Changing a nanobody against a BamD-like protein

The target is the outer membrane lipoprotein BamD-like domain-containing protein from a Gammaproteobacteria bacterium.

Target sequence: MVKETIKRVRNEDRKAKKLYTSARSLLVTDQYNQSIDLFLNYLDVYPENHYVPDATYWLGRAYAAKGDRHNAKKVFVGFQHDYVLHHKFSNSLYELAIIEHELKEDKRATLLLKSMIKKFPNHNSIIQAKALLKTIQADQVTKDVTKPESKTKLETTVTK

Starting nanobody, numbered sequentially along the chain: QVQLVESGGGLVQAGGSLRLSCAASESTSDIVQTGWFRQAPGPEREFVATIHELFGKTYYRNSVKGRFTISRDNAKNTVYLQMNNMKPEDTAVYYCAASVSFRSRDAGDFSYWGQGTQVTVSS

Predicted complex (target, then binder):
Amino acid sequence: MVKETIKRVRNEDRKAKKLYTSARSLLVTDQYNQSIDLFLNYLDVYPENHYVPDATYWLGRAYAAKGDRHNAKKVFVGFQHDYVLHHKFSNSLYELAIIEHELKEDKRATLLLKSMIKKFPNHNSIIQAKALLKTIQADQVTKDVTKPESKTKLETTVTK
Amino acid sequence: QVQLVESGGGLVQAGGSLRLSCAASESTSDIVQTGWFRQAPGPEREFVATIHELFGKTYYRNSVKGRFTISRDNAKNTVYLQMNNMKPEDTAVYYCAASVSFRSRDAGDFSYWGQGTQVTVSS
């Protein structure tokens, strides 16, 4: 009974690993729809397997690579909620910030980038994160400058 | 901040039907699961049904399978629970719940809860 249970658990782990590695290989070869299908199958069938956090992260990357921004956002939000201590947590902040900027959610993108830069200053993508933040901030300054009339109006009403 | 509002509860005779609605106050773009839990007299909320947006699947407690149907109207940000062939053991307060988590149909994995709606099935 114990011997049979151990054998069955090891077989389940082997199947789970094979499914995960297949999903990863499909992503590497730009087969995004097939990769997504396998990651979703893995997460549904093996929800307690130890690759679940990694599979969640890479599912988000696969949706992003496909250009499916709404589903990529959902996956990265869920990943950040569930796996705050995972080594890919910092990567997910950067990836979600890109997605939020593409969705025109620059307030959210700014918060993600500032958090990443503060908490993970030695991250491999830190230069790109700072560059994106600078781009978003420059766009906000340009938008603000196109509305200077409020200040001029206040000054002219004093001379009445 | 998502707020959930249930409606459609009430009194029904055994064998009858009710439809519960759960309206979200705003876009649920971050939500991956929405579903229903219920609480009869006792300490624990039990899973009834969920709809998982990314898996594209619905999940049911075994005791309601074939009798209850969960569905979603994306345009209204509303999830429904159609309860047919109701039994006295279905009597409970029904709660709408939503989660950003992929993993579990456990009540502890749901972050957003409605106030609940009473469903009473008379013999």
């Amino acid at each position: 009974m114990v011997k049979e249970t151990i054998k069955r658990v090891r077989n389940e782990d082997r199947k789970a690993k094979k499914l995960y590695t297949s999903a990863r290989s499909l992503l590497v070869t730009d087969q995004y729809n097939q990769s997504i299908d396998l990651f979703l199958n893995y997460l549904d069938v093996y929800p307690e397997n130890h690759y679940v956090p990694d599979a969640t992260y890479w599912l988000g990357r696969a949706y992003a690579a496909k250009g499916d921004r709404h589903n990529a956002k959902k996956v990265f939000v869920g990943f950040q909620h569930d796996y705050v201590l995972h080594h890919k947590f910092s990567n997910s902040l950067y990836e979600l910030a890109i997605i939020e900027h593409e969705l025109k959610e620059d307030k959210r993108a700014t918060l993600l980038l500032k958090s990443m830069i503060k908490k993970f200053p030695n991250h491999n993508s830190i230069i790109q994160a700072k560059a994106l933040l600078k781009t978003i901030q420059a766009d906000q300054v340009t938008k603000d400058v196109t509305k200077p009339e409020s200040k001029t109006k206040l000054e002219t009403t004093v001379t009445k | 901040q998502v707020q959930l509002v249930e409606s459609g509860g009430g009194l029904v005779q055994a064998g009858g039907s009710l439809r519960l609605s759960c309206a979200a106050s705003e876009s649920t773009s971050d939500i991956v699961q929405t579903g229903w839990f219920r609480q009869a007299p006792g300490p624990e909320r039990e899973f009834v049904a969920t709809i998982h947006e990314l898996f594209g699947k619905t999940y049911y407690r075994n005791s309601v399978k074939g009798r209850f149907t969960i569905s979603r109207d994306n345009a209204k940000n509303t999830v429904y629970l159609q309860m047919n062939n109701m039994k006295p053991e279905d009597t409970a307060v029904y709660y709408c719940a939503a989660s950003v988590s992929f993993r579990s149909r456990d009540a502890g994995d749901f972050s957003y809860w409605g106030q609940g709606t009473q469903v009473t099935v008379s013999s």

All structures here are computed models of the complex, and the binding outcomes are predictions drawn from them, not measurements.

The first mutant changes the binder's serine 101 to arginine, and the model finds it far less likely to bind than the starting design. Ser101, in the CDR3 loop, hydrogen bonds to target Asp82. Arginine could in principle pair with that acid, but the mutant has no reliable placement on the target, suggesting that the long side chain does not fit. The start remains the working design.

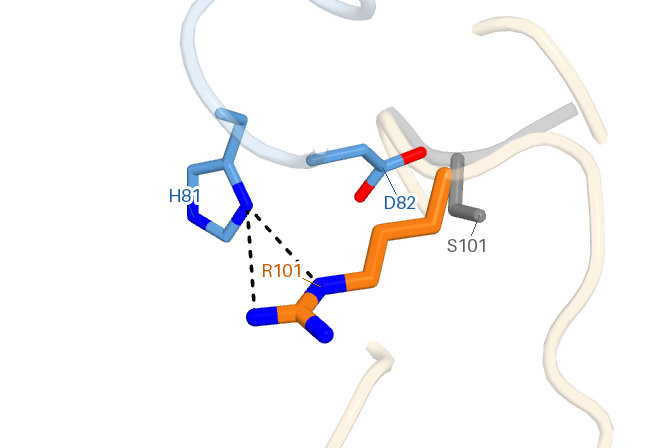
Serine 101 to arginine near target His81 and Asp82, with the old side chain gray, the new one orange and target residues blue. Throughout, dashed lines are the polar contacts of just the one model drawn; the description keeps to bonds found in a majority of the models.

Two CDR2 changes come together, glutamate 53 to tyrosine and leucine 54 to histidine. Predicted binding becomes much less likely. Glu53 forms a salt bridge with target Lys74, and Leu54 rests against target Asn71. The mutant, which cannot be confidently positioned, gives up both a charge pair and a nonpolar side chain, and either loss could be responsible.

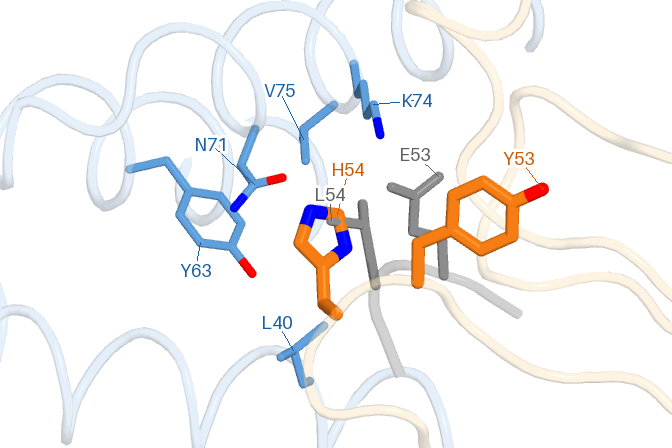
Glutamate 53 to tyrosine and leucine 54 to histidine, with target Tyr63, Asn71 and Lys74.

Changing serine 101 to asparagine makes the nanobody far less likely to bind, by the model. Asparagine can donate a hydrogen bond, yet no dependable complex emerges. Polarity alone seems insufficient beside target Asp82, where serine's short reach may matter.

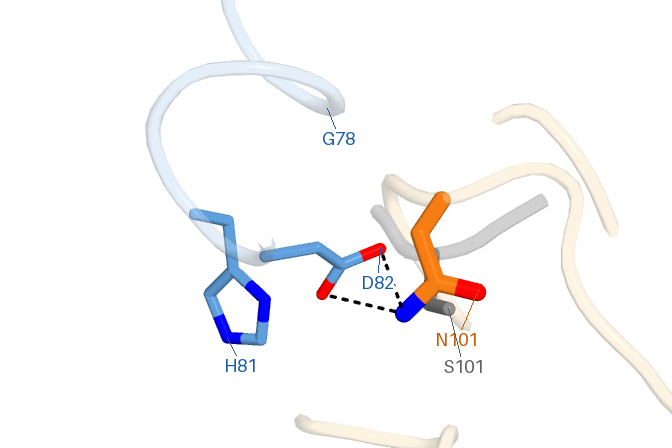
Serine 101 to asparagine, with target Gly78, His81 and Asp82.

Serine 29 to tyrosine, paired with valine 100 to isoleucine, sharply lowers the modelled chance of binding. Ser29 in CDR1 only grazes target Lys73 and Lys74, while Val100 in CDR3 sits against target Val77 and His81. Both replacements add bulk, so crowding is plausible, but the mutant's placement is uncertain and neither change can be singled out.

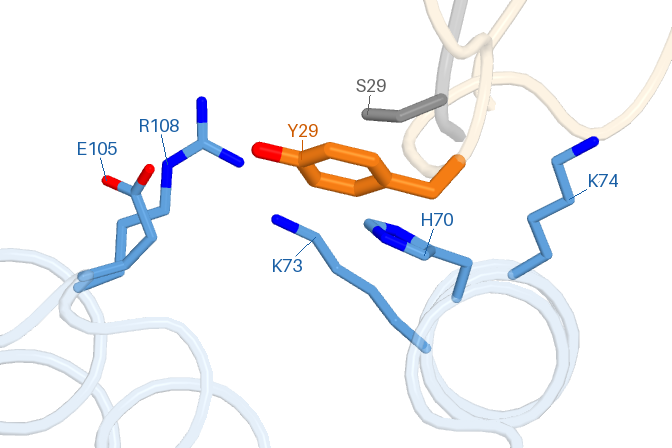
Serine 29 to tyrosine, with target His70, Lys73 and Lys74.

With isoleucine 31 changed to valine, the model again rates binding far less likely. Ile31 makes only glancing contact with target Lys74, which does not explain why removing one carbon leaves the binding mode unresolved. It may support the shape of CDR1.

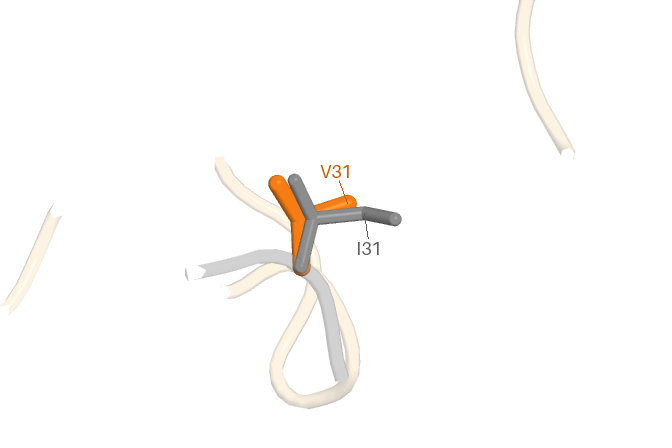
Isoleucine 31 to valine, with no target residue near enough to draw.

Glutamate 53 to leucine, on its own, gives a mutant much less likely to bind in the model. Leucine cannot form the salt bridge to target Lys74, and no convincing arrangement is found. Both mutants lacking Glu53 fare badly, which points to a need for its negative charge.

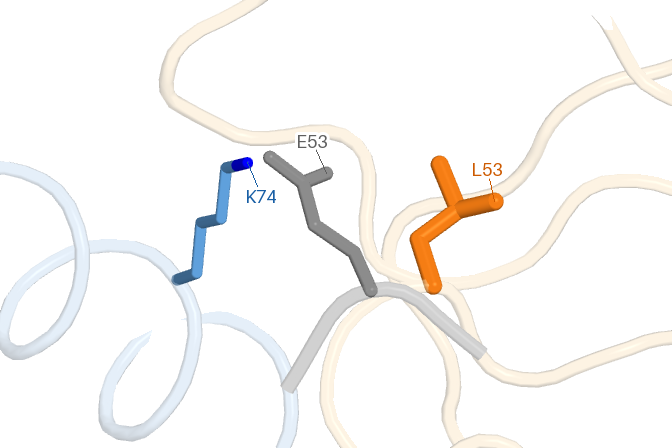
Glutamate 53 to leucine, with target Lys74.

The next mutant changes phenylalanine 55 to tryptophan and is predicted to be less likely to bind. Both rings at this CDR2 position lie against target Leu40, Leu43 and Asp44. The larger ring finds no new partner, and may simply be harder to accommodate.

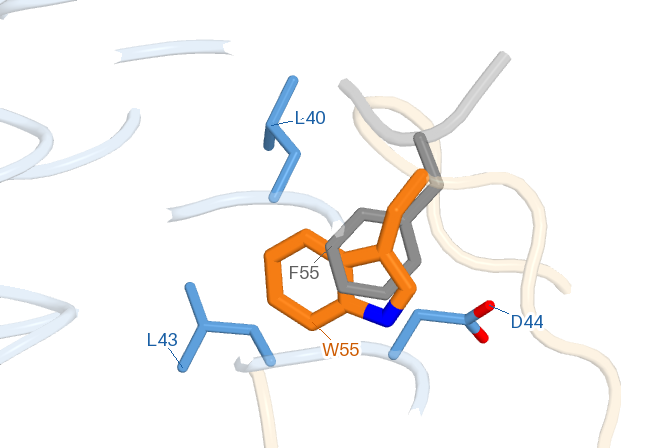
Phenylalanine 55 to tryptophan, with target Leu40, Leu43 and Asp44.

Serine 29 to aspartate also reduces the predicted likelihood of binding. Where serine brushes target Lys73 and Lys74, aspartate presses against Lys73 without forming a salt bridge. The contacts give no clear reason for the decline, but an acid near lysines does not automatically help.

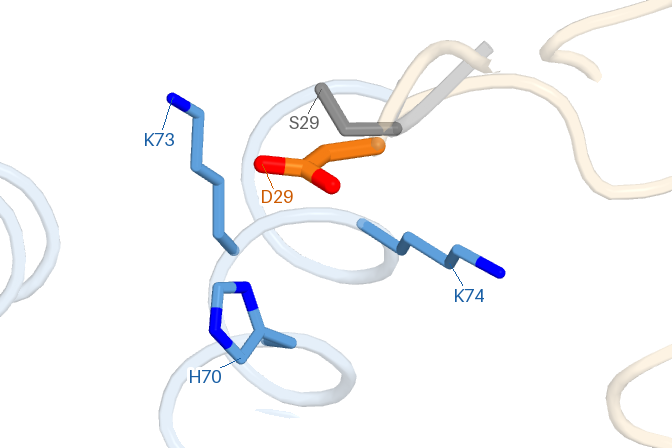
Serine 29 to aspartate, with target His70, Lys73 and Lys74.

When valine 100 becomes tyrosine and arginine 103 becomes glycine, modelled binding is far less likely. Val100 lies against target Val77 and His81, and Arg103 skims target Pro47, Glu48, Asp82 and Tyr83. The mutant has no trustworthy pose. Tyrosine may be too big, or glycine may loosen CDR3 while removing a positive charge near two acids. None of the changes so far is carried forward.

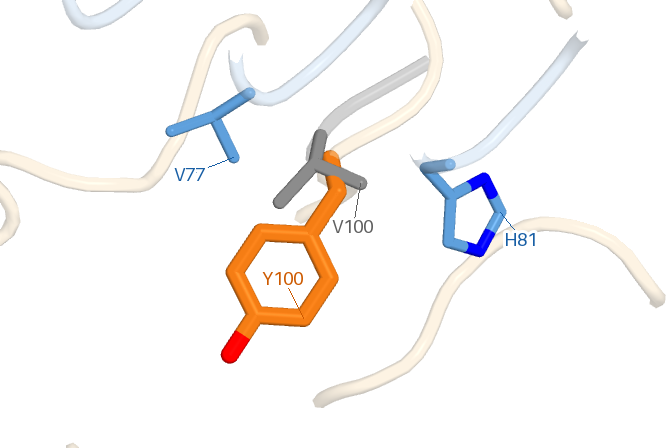
Valine 100 to tyrosine, with target Val77 and His81.

Changing serine 104 to arginine makes binding more likely, by the model. Ser104 in CDR3 has no lasting contact with the target, whereas arginine reaches target Glu48 and forms a salt bridge. The binder's Tyr59 also gains packing against target Asp44. A long, positive side chain seems to suit this acidic stretch, and the mutant becomes the working design.

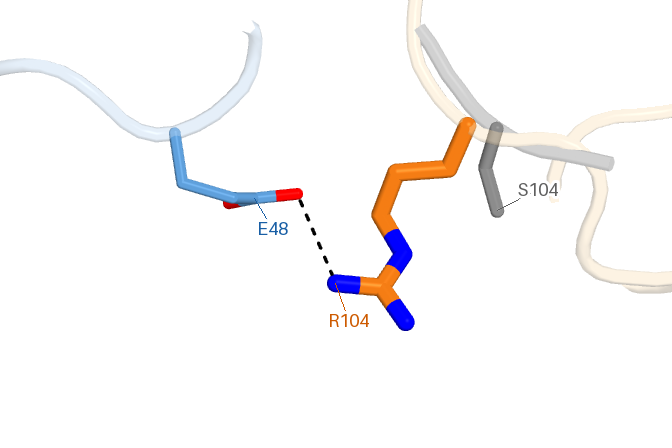
Serine 104 to arginine, with target Glu48.

Serine 99 to glycine and glycine 108 to glutamate together raise the predicted chance of binding over that new working design. Neither CDR3 position holds a steady target contact before or after, but the binder's Arg104 gains a salt bridge to target Asp44. Moving a flexible glycine within the loop may adjust its shape, although the two effects cannot be separated. Both changes are kept.

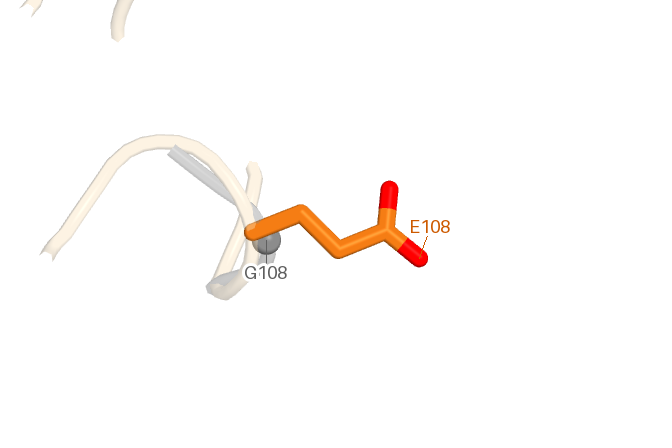
Glycine 108 to glutamate, with no target residue within drawing range.

Phenylalanine 55 to isoleucine yields a nanobody the model considers more likely to bind. Isoleucine keeps the contacts with target Leu43 and Asp44 and lets go of Leu40. Elsewhere, the binder's Phe102 gains a backbone hydrogen bond to target Asp82, while Arg104 loses its salt bridge to Asp44. Taken with the tryptophan result, this suggests that a smaller hydrophobic side chain lets the nanobody seat better. Ile55 joins the working design.

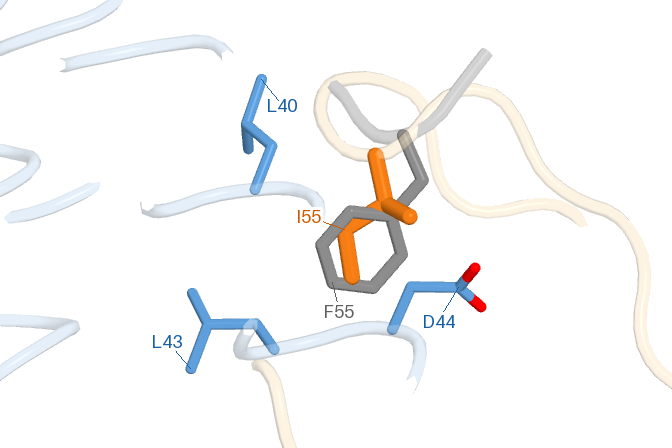
Phenylalanine 55 to isoleucine, with target Leu40, Leu43 and Asp44.

After a change of phenylalanine 102 to leucine, the predicted likelihood of binding is about the same. The ring contacts target Leu43 and Val75, while leucine meets target Gly78 instead, and the binder's Leu54 picks up target Tyr63. The backbone hydrogen bond to Asp82 survives. One set of packing contacts appears to substitute for another, and Phe102 stays.

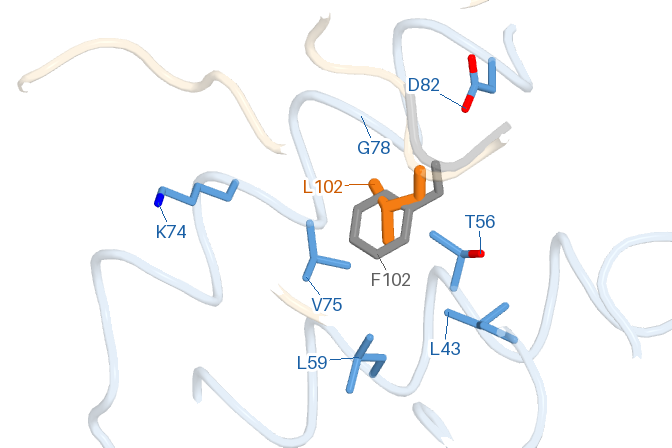
Phenylalanine 102 to leucine, with target Leu43, Val75, Gly78 and Asp82.

Serine 101 to isoleucine leaves the mutant far less likely to bind than the working design, according to the model. Isoleucine's side chain cannot hydrogen bond to target Asp82, and the complex is no longer predicted with confidence. Charged, polar and nonpolar replacements are all larger than serine and all do poorly, implying a tight site suited to a small hydroxyl. Ser101 is retained.

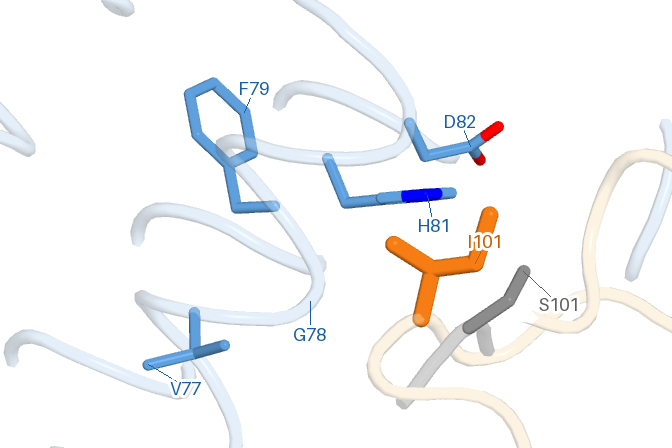
Serine 101 to isoleucine, with target Gly78, His81 and Asp82.

Combining serine 29 to threonine with lysine 57 to arginine leaves the modelled prospect of binding essentially level. Thr29 still grazes target Lys74 but no longer Lys73. In CDR2, Lys57 at this stage only packs against target Asp44, and arginine adds a salt bridge to it. That extra bond brings no net gain for the pair, so neither change is adopted.

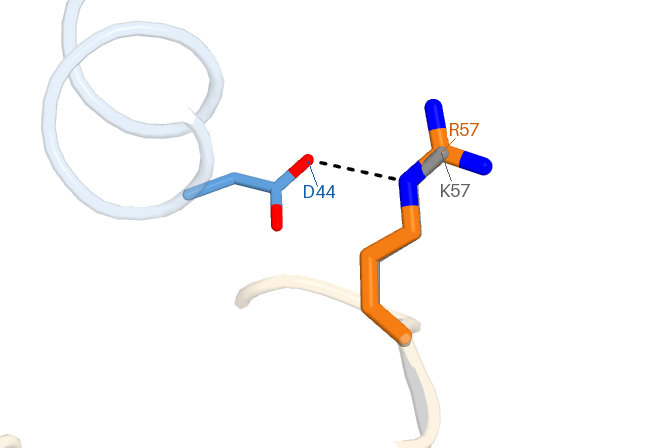
Lysine 57 to arginine, with target Asp44.

Aspartate 30 to asparagine, together with aspartate 109 to tyrosine, makes binding more likely in the model. In CDR1, Asn30 lies against target Val77 just as Asp30 does, and position 109 in CDR3 has no stable target contact either way. The contacts do not explain the gain. Shedding two negative charges may help near the target's acids, but neither change is tested alone. Both enter the working design.

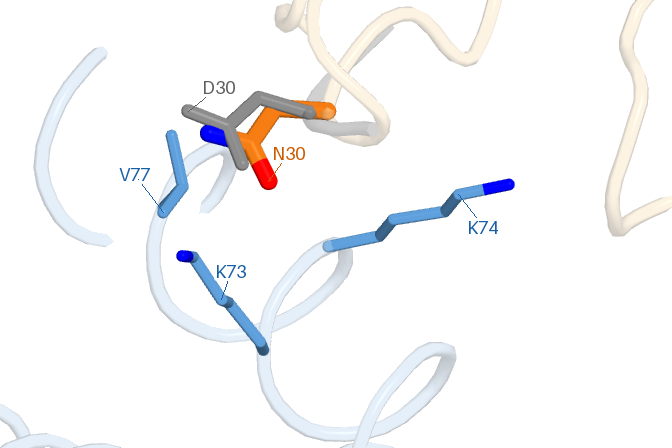
Aspartate 30 to asparagine, with target Lys73, Lys74 and Val77.

This working design is the best overall. It carries Asn30, Ile55, Gly99, Arg104, Glu108 and Tyr109, has a confidently modelled interface, and is predicted to be far more likely to bind than the start.

Final sequence: QVQLVESGGGLVQAGGSLRLSCAASESTSNIVQTGWFRQAPGPEREFVATIHELIGKTYYRNSVKGRFTISRDNAKNTVYLQMNNMKPEDTAVYYCAAGVSFRRRDAEYFSYWGQGTQVTVSS

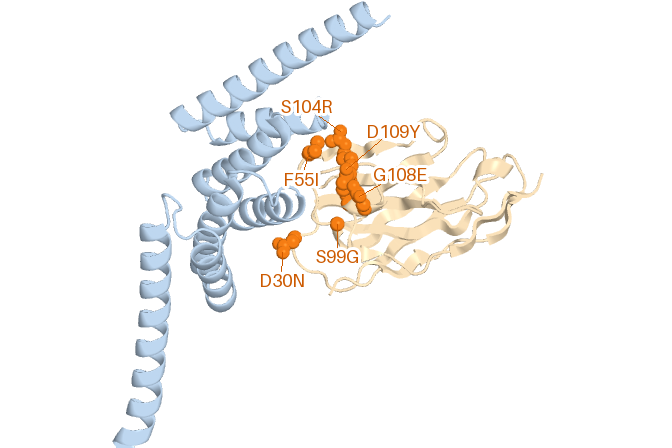
The final complex, with the target pale blue, the binder pale orange and side chains that differ from the start as orange spheres.

Against this target, the predictions favor a small hydroxyl at binder position 101 for target Asp82, and an acid at 53 for target Lys74. Target Asp44 takes a salt bridge from the binder's Lys57 and a hydrogen bond from its Tyr59. Arginine is favored at 104, although its partners shift: in the final model it hydrogen bonds to the backbone of target Leu43 and Asp44 and lies against Pro47. Beside it, Arg103 rests on target Asp82 and Tyr83.

For packing, the predictions favor a moderately sized hydrophobic residue at binder position 55 against target Leu43, and accept phenylalanine or leucine at 102. The binder's Val100 covers target Val77 and His81, Asn30 meets Val77, Val32 meets Lys74, and Leu54 meets Asn71. The model argues against enlarging Ser101, removing the charge at 53, shortening Ile31, or placing tryptophan at 55 or aspartate at 29. Larger residues at 100 also warrant caution, though they are tried only alongside other changes.